Interviewer: The target is an SH3 domain-containing protein from Actinomycetes, possibly just one domain of it: MTLLGPAGSAQAAASDCEGGRNGFIDISDNAYDTAARQVTLWSEGINISVQYGNIRGVQRGWALIAGDVQPGNQVWLDWTRDGGRTWIQCGPFTSRGGENKTSAAQRTSTDANWKFRACGSTRSGIHCTDPWW

The starting minibinder is: MSARSRRLAQRVVNLMEGLVAMLGQTPEGKRFLREFRRLRKASSAAEYRKYWRMAEQFFKKQSKTANPKEKKVIAKFRRRAARLFRRLIRAAQ

Predicted complex (target, then binder):
């Protein structure tokens, strides 16, 4: 499983999910519901998760970075429609610190190839949830 | 309620959401958050002190069964929460 999208691609950016692009909707940075997957950075006091819940009447997934979030920490959501062979990167979104930060949200699906992972960039590097959810 | 107090209350809620996430989103943590999030609707110093007591009880209870790395995280988050709560209560007086 690839833990990162094509990070060298100039096409992986927040613009891929802003303004309604690719079926994403903007959500509050305070969105916090249920973690489907998570990675915990103990020394930094940070948790990065794939979240899901009802957003505007539809079950959607998003990425969340929470805990002792520092200025410059980033979070993004990778969304695949082919079981992780390719994906759209929603983000990165940069935190000013001291608060949660979220990606935009994409609807969930019963399709086994339609999956998410959440990634974050912190002082210790890039961390992604695994496996895809 | 002032915009500053609303922002501080939200920061406290975010911090405790982070702690619950760090501790594995246990049923106990989820129950705590369900009530604790109401801090965002509080407006008086007395209400803020009530929520601080609730957070203190949560820190103490989690610490009793925590392993060493969890204890460190709880202590860090407690210190940060205490600072935010002092600001919140002072602003309401």
């Amino acid at each position: 499983m690839t833990l990162l999208g094509p990070a060298g691609s100039a096409q992986a950016a927040a613009s891929d999910c802003e303004g309604g692009r690719n079926g994403f909707i903007d959500i509050s940075d305070n969105a916090y519901d249920t973690a489907a997957r998570q990675v915990t950075l103990w020394s930094e006091g940070i948790n990065i998760s794939v979240q899901y819940g009802n957003i505007r009447g539809v079950q959607r997934g998003w990425a969340l970075i929470a805990g002792d979030v520092q200025p410059g920490n980033q979070v993004w959501l990778d969304w695949t429609r082919d079981g992780g062979r390719t994906w759209i990167q929603c983000g990165p979104f940069t935190s000013r610190g001291g608060e949660n930060k979220t990606s935009a949200a994409q609807r969930t699906s019963t399709d086994a190839n339609w999956k998410f992972r959440a990634c974050g960039s912190t002082r210790s590097g890039i961390h992604c949830t695994d496996p895809w959810w | 309620m002032s915009a500053r107090s609303r922002r501080l209350a939200q920061r406290v809620v975010n911090l405790m959401e982070g702690l619950v996430a760090m501790l594995g989103q246990t049923p106990e943590g989820k129950r705590f958050l369900r009530e604790f999030r109401r801090l965002r609707k509080a407006s008086s110093a007395a209400e803020y002190r009530k929520y601080w007591r609730m957070a203190e009880q949560f820190f103490k209870k989690q610490s009793k069964t925590a392993n060493p790395k969890e204890k460190k995280v709880i202590a860090k988050f407690r210190r940060r929460a205490a600072r935010l709560f002092r600001r919140l209560i002072r602003a309401a007086q």

Designer: Every structure here, and every gain, loss or tie in binding, is a computational estimate rather than a measurement.

Interviewer: Is Lys69→Ile + Phe77→Glu predicted to make this binder stickier?

Designer: No, much less sticky. Both positions lie in the binder's fourth helix. Ile69 still meets target Trp42, but Phe77 covered target Gly45, Gly67 and Asp68, whereas Glu77 only grazes Asp68. Replacing a ring with an acid beside another acid is plausibly costly. The starting design remains the template.

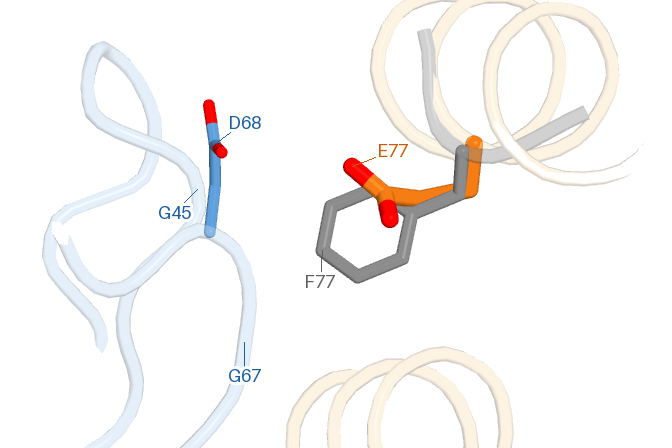
Phe77→Glu beside target Gly45, Gly67 and Asp68, with the old side chain gray, the new one orange and target residues blue. These views use one predicted model apiece and draw its polar contacts as dashes; the text counts only contacts that most of the models share.

Interviewer: Pick the word for predicted binding with Gly18→Phe + Val20→Ala: stronger or weaker?

Designer: Weaker, by far, and no reliable bound arrangement emerges. In the first helix, Gly18 just brushed target Ala66 and Gly67, and Val20 skimmed target Tyr32. A ring may not fit where glycine sat.

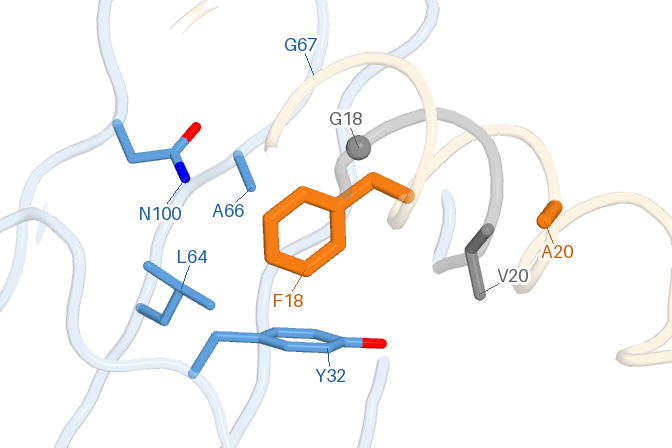
Gly18→Phe + Val20→Ala near target Tyr32, Ala66 and Gly67.

Interviewer: Weaker or stronger in the model: Asn14→Gln + Lys76→Pro?

Designer: Much weaker. Gln14 trades a hydrogen bond to the backbone of target Asn100 for one to target Asn30. Pro76 gives up the salt bridge to target Asp68, and proline may also distort the fourth helix.

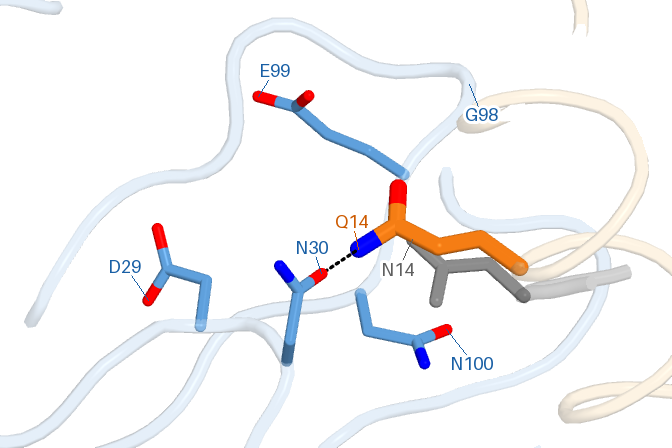
Asn14→Gln near target Asn30, Glu99 and Asn100.

Interviewer: How would Met22→Gln + Gln25→Glu change the predicted interaction?

Designer: It would weaken it greatly. Met22 nestled against target Thr40, Trp42, Gly45, Ile46 and Asn47. Gln22 retains only Gly45 and a hydrogen bond to the Ile46 backbone. In the following loop, Glu25 adds a hydrogen bond to target Tyr32, but that apparently cannot offset the lost nonpolar contact.

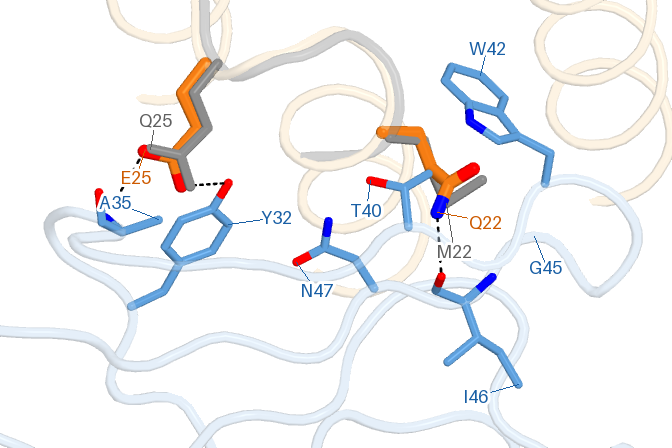
Met22→Gln + Gln25→Glu with target Tyr32, Trp42, Gly45 and Ile46.

Interviewer: Should we expect Glu17→Ile + Leu33→Ser to make it stickier?

Designer: No, less sticky. Ile17 still touches target Tyr32 but loses the hydrogen bonds to it and to target Asn100. In the second helix, small, polar Ser33 hardly reaches the tyrosine that leucine leaned against. Either loss could matter.

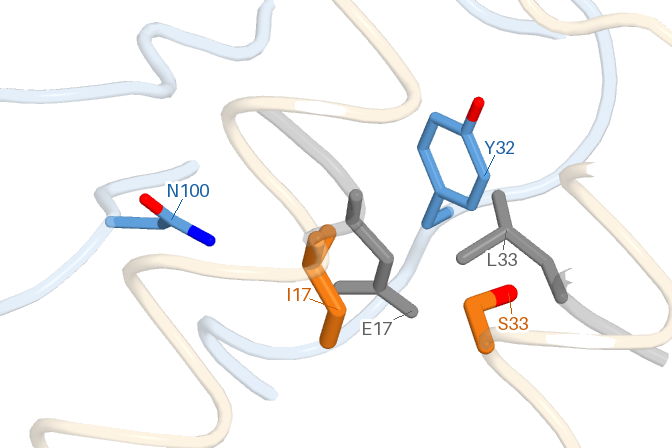
Glu17→Ile + Leu33→Ser beside target Tyr32 and Asn100.

Interviewer: Stronger or weaker predicted binding for Met22→Lys + Phe77→Arg?

Designer: Far weaker, and the binder sits differently. Lys22 hydrogen-bonds to the backbone of target Ser43, and Arg77 forms a salt bridge with target Asp68. These seem poor substitutes for the broad nonpolar contacts of methionine and phenylalanine.

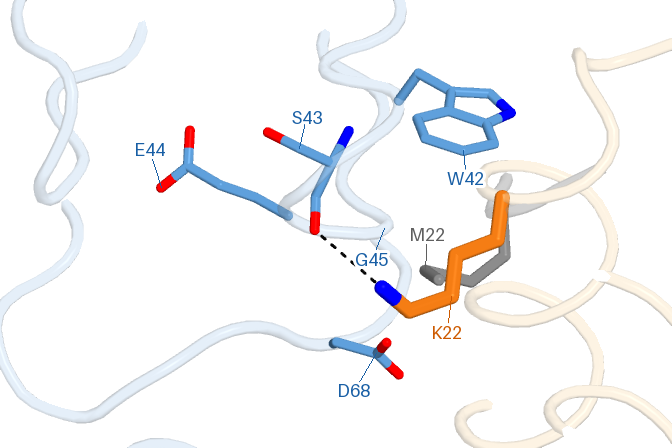
Met22→Lys near target Trp42, Ser43 and Gly45, with the old binder laid onto the new pose.

Interviewer: Does the binder with Arg37→Asn + Glu70→Leu come out weaker or stronger?

Designer: Neither; the prediction is about level, so the template stays. Arg37 had only a glancing contact with target Tyr32 to lose. Leu70 rests against target Trp42 as glutamate did, suggesting that this contact needs no charge.

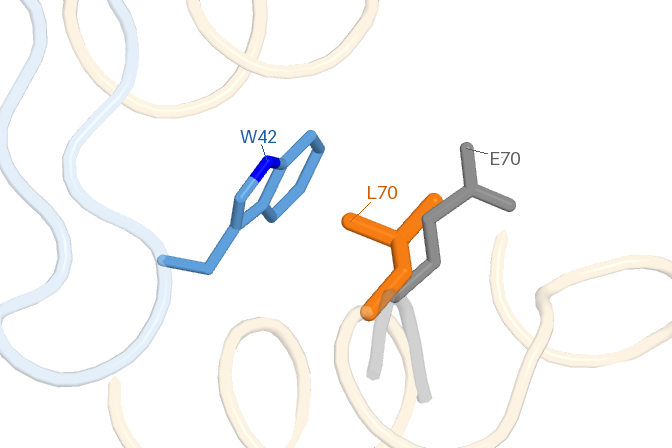
Glu70→Leu beside target Trp42.

Interviewer: What would Val20→Thr + Val73→Glu do to the modelled interaction?

Designer: Weaken it sharply. Thr20 gains a hydrogen bond to target Tyr32. Glu73 still meets target Trp42, but brings a charge where valine offered a nonpolar surface. Binder Met22 also slips from target Ile46 and Asn47, though it did so in the previous, harmless variant too.

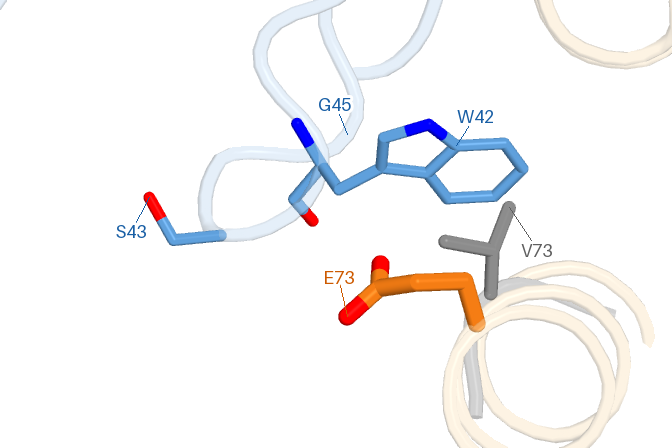
Val73→Glu near target Trp42, Ser43 and Gly45.

Interviewer: Is Lys69→Glu + Phe77→Trp predicted to be stickier?

Designer: No, far less sticky. Glu69 stays against target Trp42, while Trp77 keeps target Gly67 and Asp68 but misses Gly45. The larger ring may fit poorly, or the reversed charge may be unwelcome near the target's acidic residues.

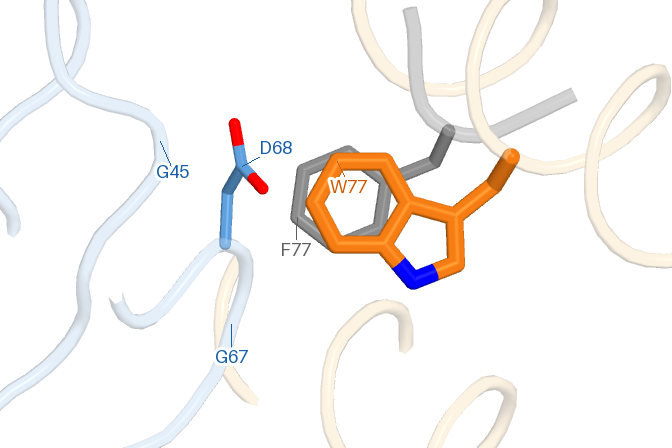
Phe77→Trp with target Gly45, Gly67 and Asp68.

Interviewer: Which word fits the prediction for Leu33→Met + Arg37→Leu: stronger or weaker?

Designer: Weaker, markedly. Neither new side chain holds on to target Tyr32, and the binder's first helix loses contacts around target Asn30, Glu99 and Asn100. Losing the tyrosine may loosen that whole side.

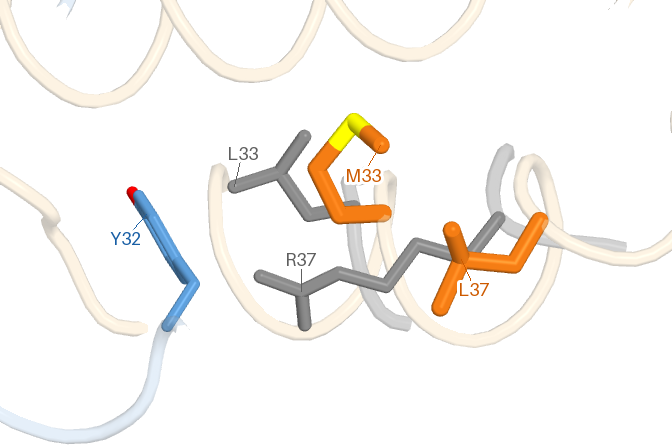
Leu33→Met + Arg37→Leu near target Tyr32.

Interviewer: Weaker or stronger, as computed: Ala21→Phe + Lys76→Arg?

Designer: Stronger, and this becomes the template. Ala21 touched only target Asn47; Phe21 also reaches target Tyr32, Leu64 and Ala66, apparently filling spare room. Arg76 keeps the salt bridge to target Asp68, and its branched tip adds hydrogen bonds to the backbone of target Ser43 and Glu44. Either change, or both, could explain the gain.

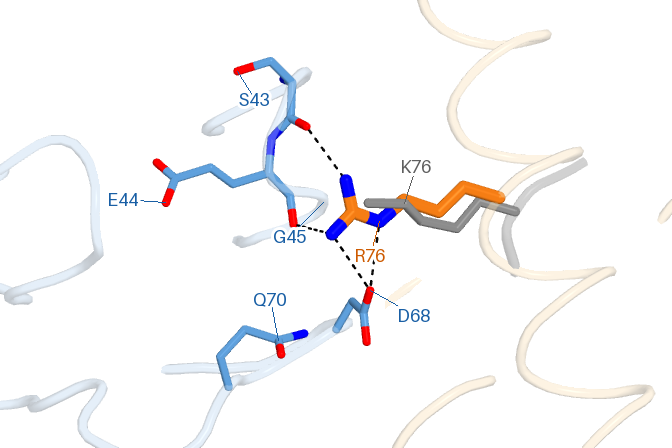
Lys76→Arg with target Ser43, Glu44 and Asp68.

Interviewer: How would Phe21→Trp + Phe77→Tyr affect predicted binding?

Designer: It would weaken it severely, leaving no dependable placement on the target. Both rings grow, so crowding is plausible, but there are no trustworthy contacts to show where.

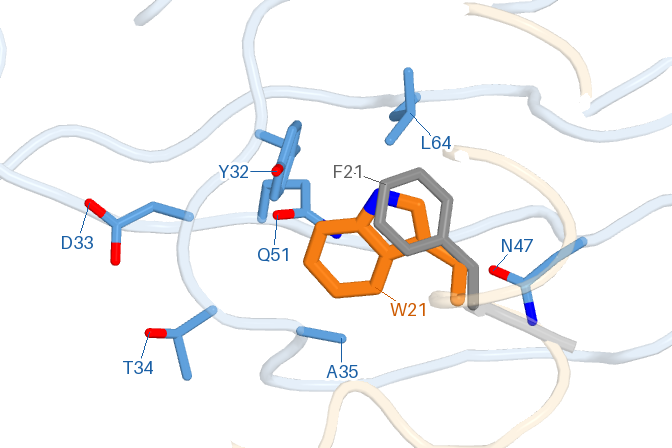
Phe21→Trp near target Tyr32, Asn47 and Leu64.

Interviewer: Does Lys69→Val + Phe77→Gln make the modelled binder stickier?

Designer: No, much less so. Short Val69 loses its hold on target Trp42, and Gln77 merely skims target Gly45. Glycines have no side chains and leave backbone exposed, which a flat ring probably covers better than a flexible amide.

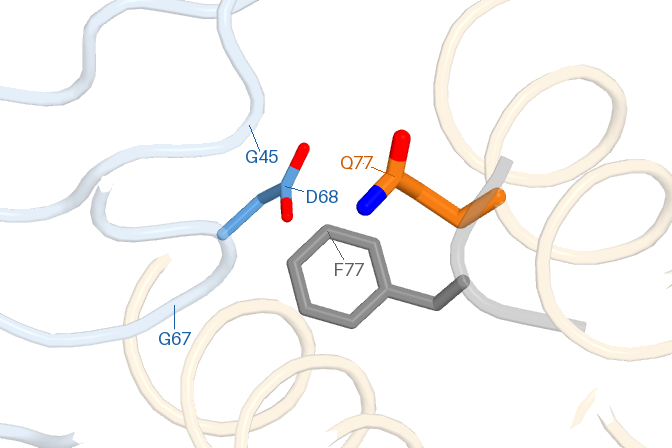
Lys69→Val's partner change, Phe77→Gln, near target Gly45, Gly67 and Asp68.

Interviewer: Stronger or weaker expected binding with Phe77→His + Arg80→Leu?

Designer: Considerably weaker. The smaller, more polar His77 only brushes the target patch that phenylalanine covered. Leu80 still touches target Asp68 but cannot form arginine's salt bridge.

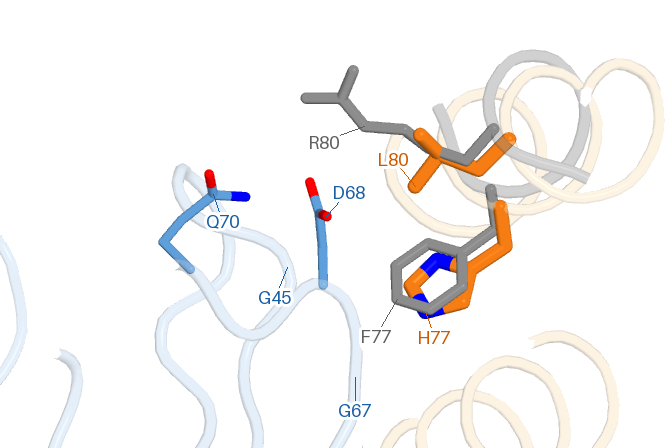
Phe77→His + Arg80→Leu near target Gly45, Gly67 and Asp68.

Interviewer: And is Glu17→Thr + Arg37→Met predicted weaker or stronger?

Designer: Stronger, making it the new template. Thr17 leaves target Tyr32 and Asn100 for Ala66, while Met37 settles against Tyr32, which arginine was not steadily touching. Binder Asn14 gains a backbone-to-backbone hydrogen bond with target Gly67, and binder Leu15 meets target Asp68, although Phe21 exchanges target Asn47 and Leu64 for Ala35. Perhaps the shorter threonine lets the first helix reseat, but the two changes cannot be credited separately.

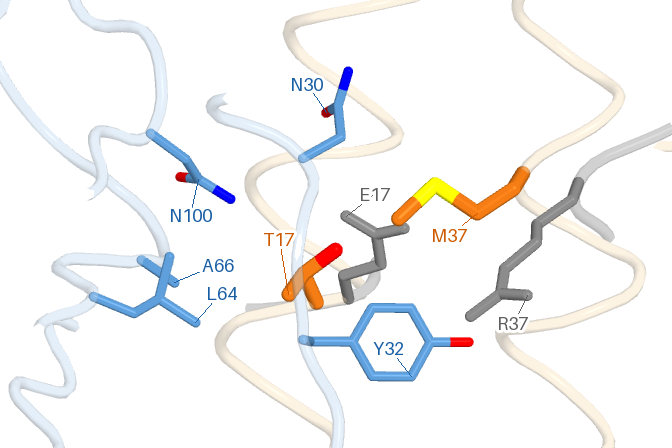
Glu17→Thr + Arg37→Met with target Tyr32, Ala66 and Asn100.

Interviewer: How would Trp52→Tyr + Arg80→Asn change the computed interaction?

Designer: It likely wouldn't, so the template stands. Position 52, in the third helix, has no lasting target contact either way. Asn80 loses the salt bridge to target Asp68 at little apparent cost, which points toward His77 as the greater problem in the earlier Phe77→His + Arg80→Leu variant.

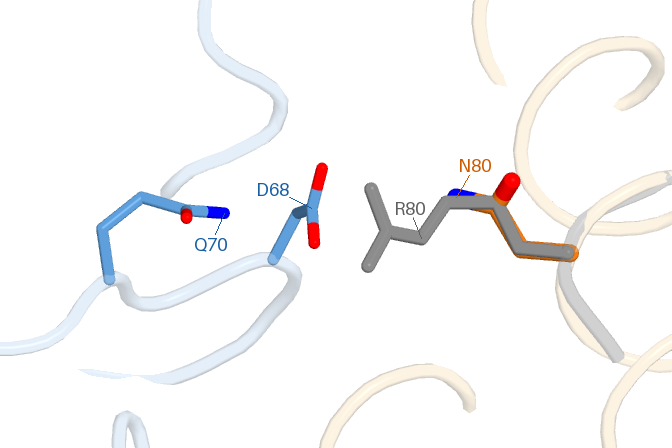
Arg80→Asn near target Asp68 and Gln70.

Interviewer: Which design is best overall?

Designer: The one carrying Glu17→Thr + Ala21→Phe + Arg37→Met + Lys76→Arg, predicted to bind better than the start, with a confidently modelled interface: MSARSRRLAQRVVNLMTGLVFMLGQTPEGKRFLREFMRLRKASSAAEYRKYWRMAEQFFKKQSKTANPKEKKVIARFRRRAARLFRRLIRAAQ

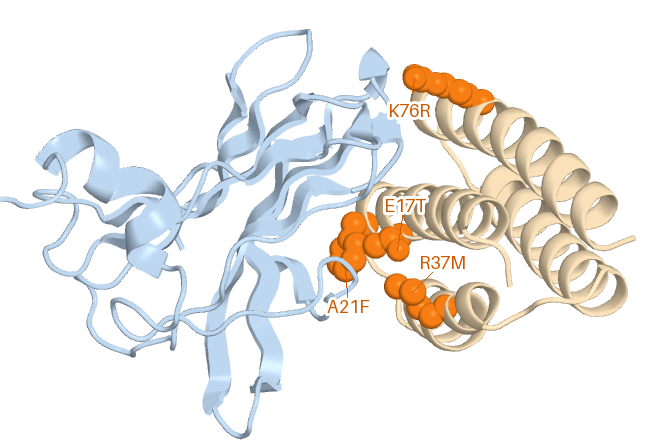
The final complex, with the target pale blue, the binder pale orange and side chains that differ from the start as orange spheres.

Interviewer: So what does this target want from a binder?

Designer: The predictions favor well-fitted nonpolar side chains at the center: Met22 and Val73 against target Trp42, and Phe77 over target Gly45, Gly67 and Asp68. Every variant replacing Phe77 fares much worse, though each carries a second change. Around target Tyr32 they favor Phe21, Leu33 and Met37, with compact Thr17 against target Ala66.

The favored polar contacts come from Asn14, bonding to target backbone around Gly67 and Asn100, and Arg76, engaging target Asp68 and the Ser43 and Glu44 backbone. Positions 52, 70 and 80 look more forgiving.

As far as paired changes can show, the predictions argue against bulk at 18, rings larger than phenylalanine at 21 or 77, proline at 76, and polar or charged replacements at 22, 73 or 77, even when these offer a new hydrogen bond or salt bridge.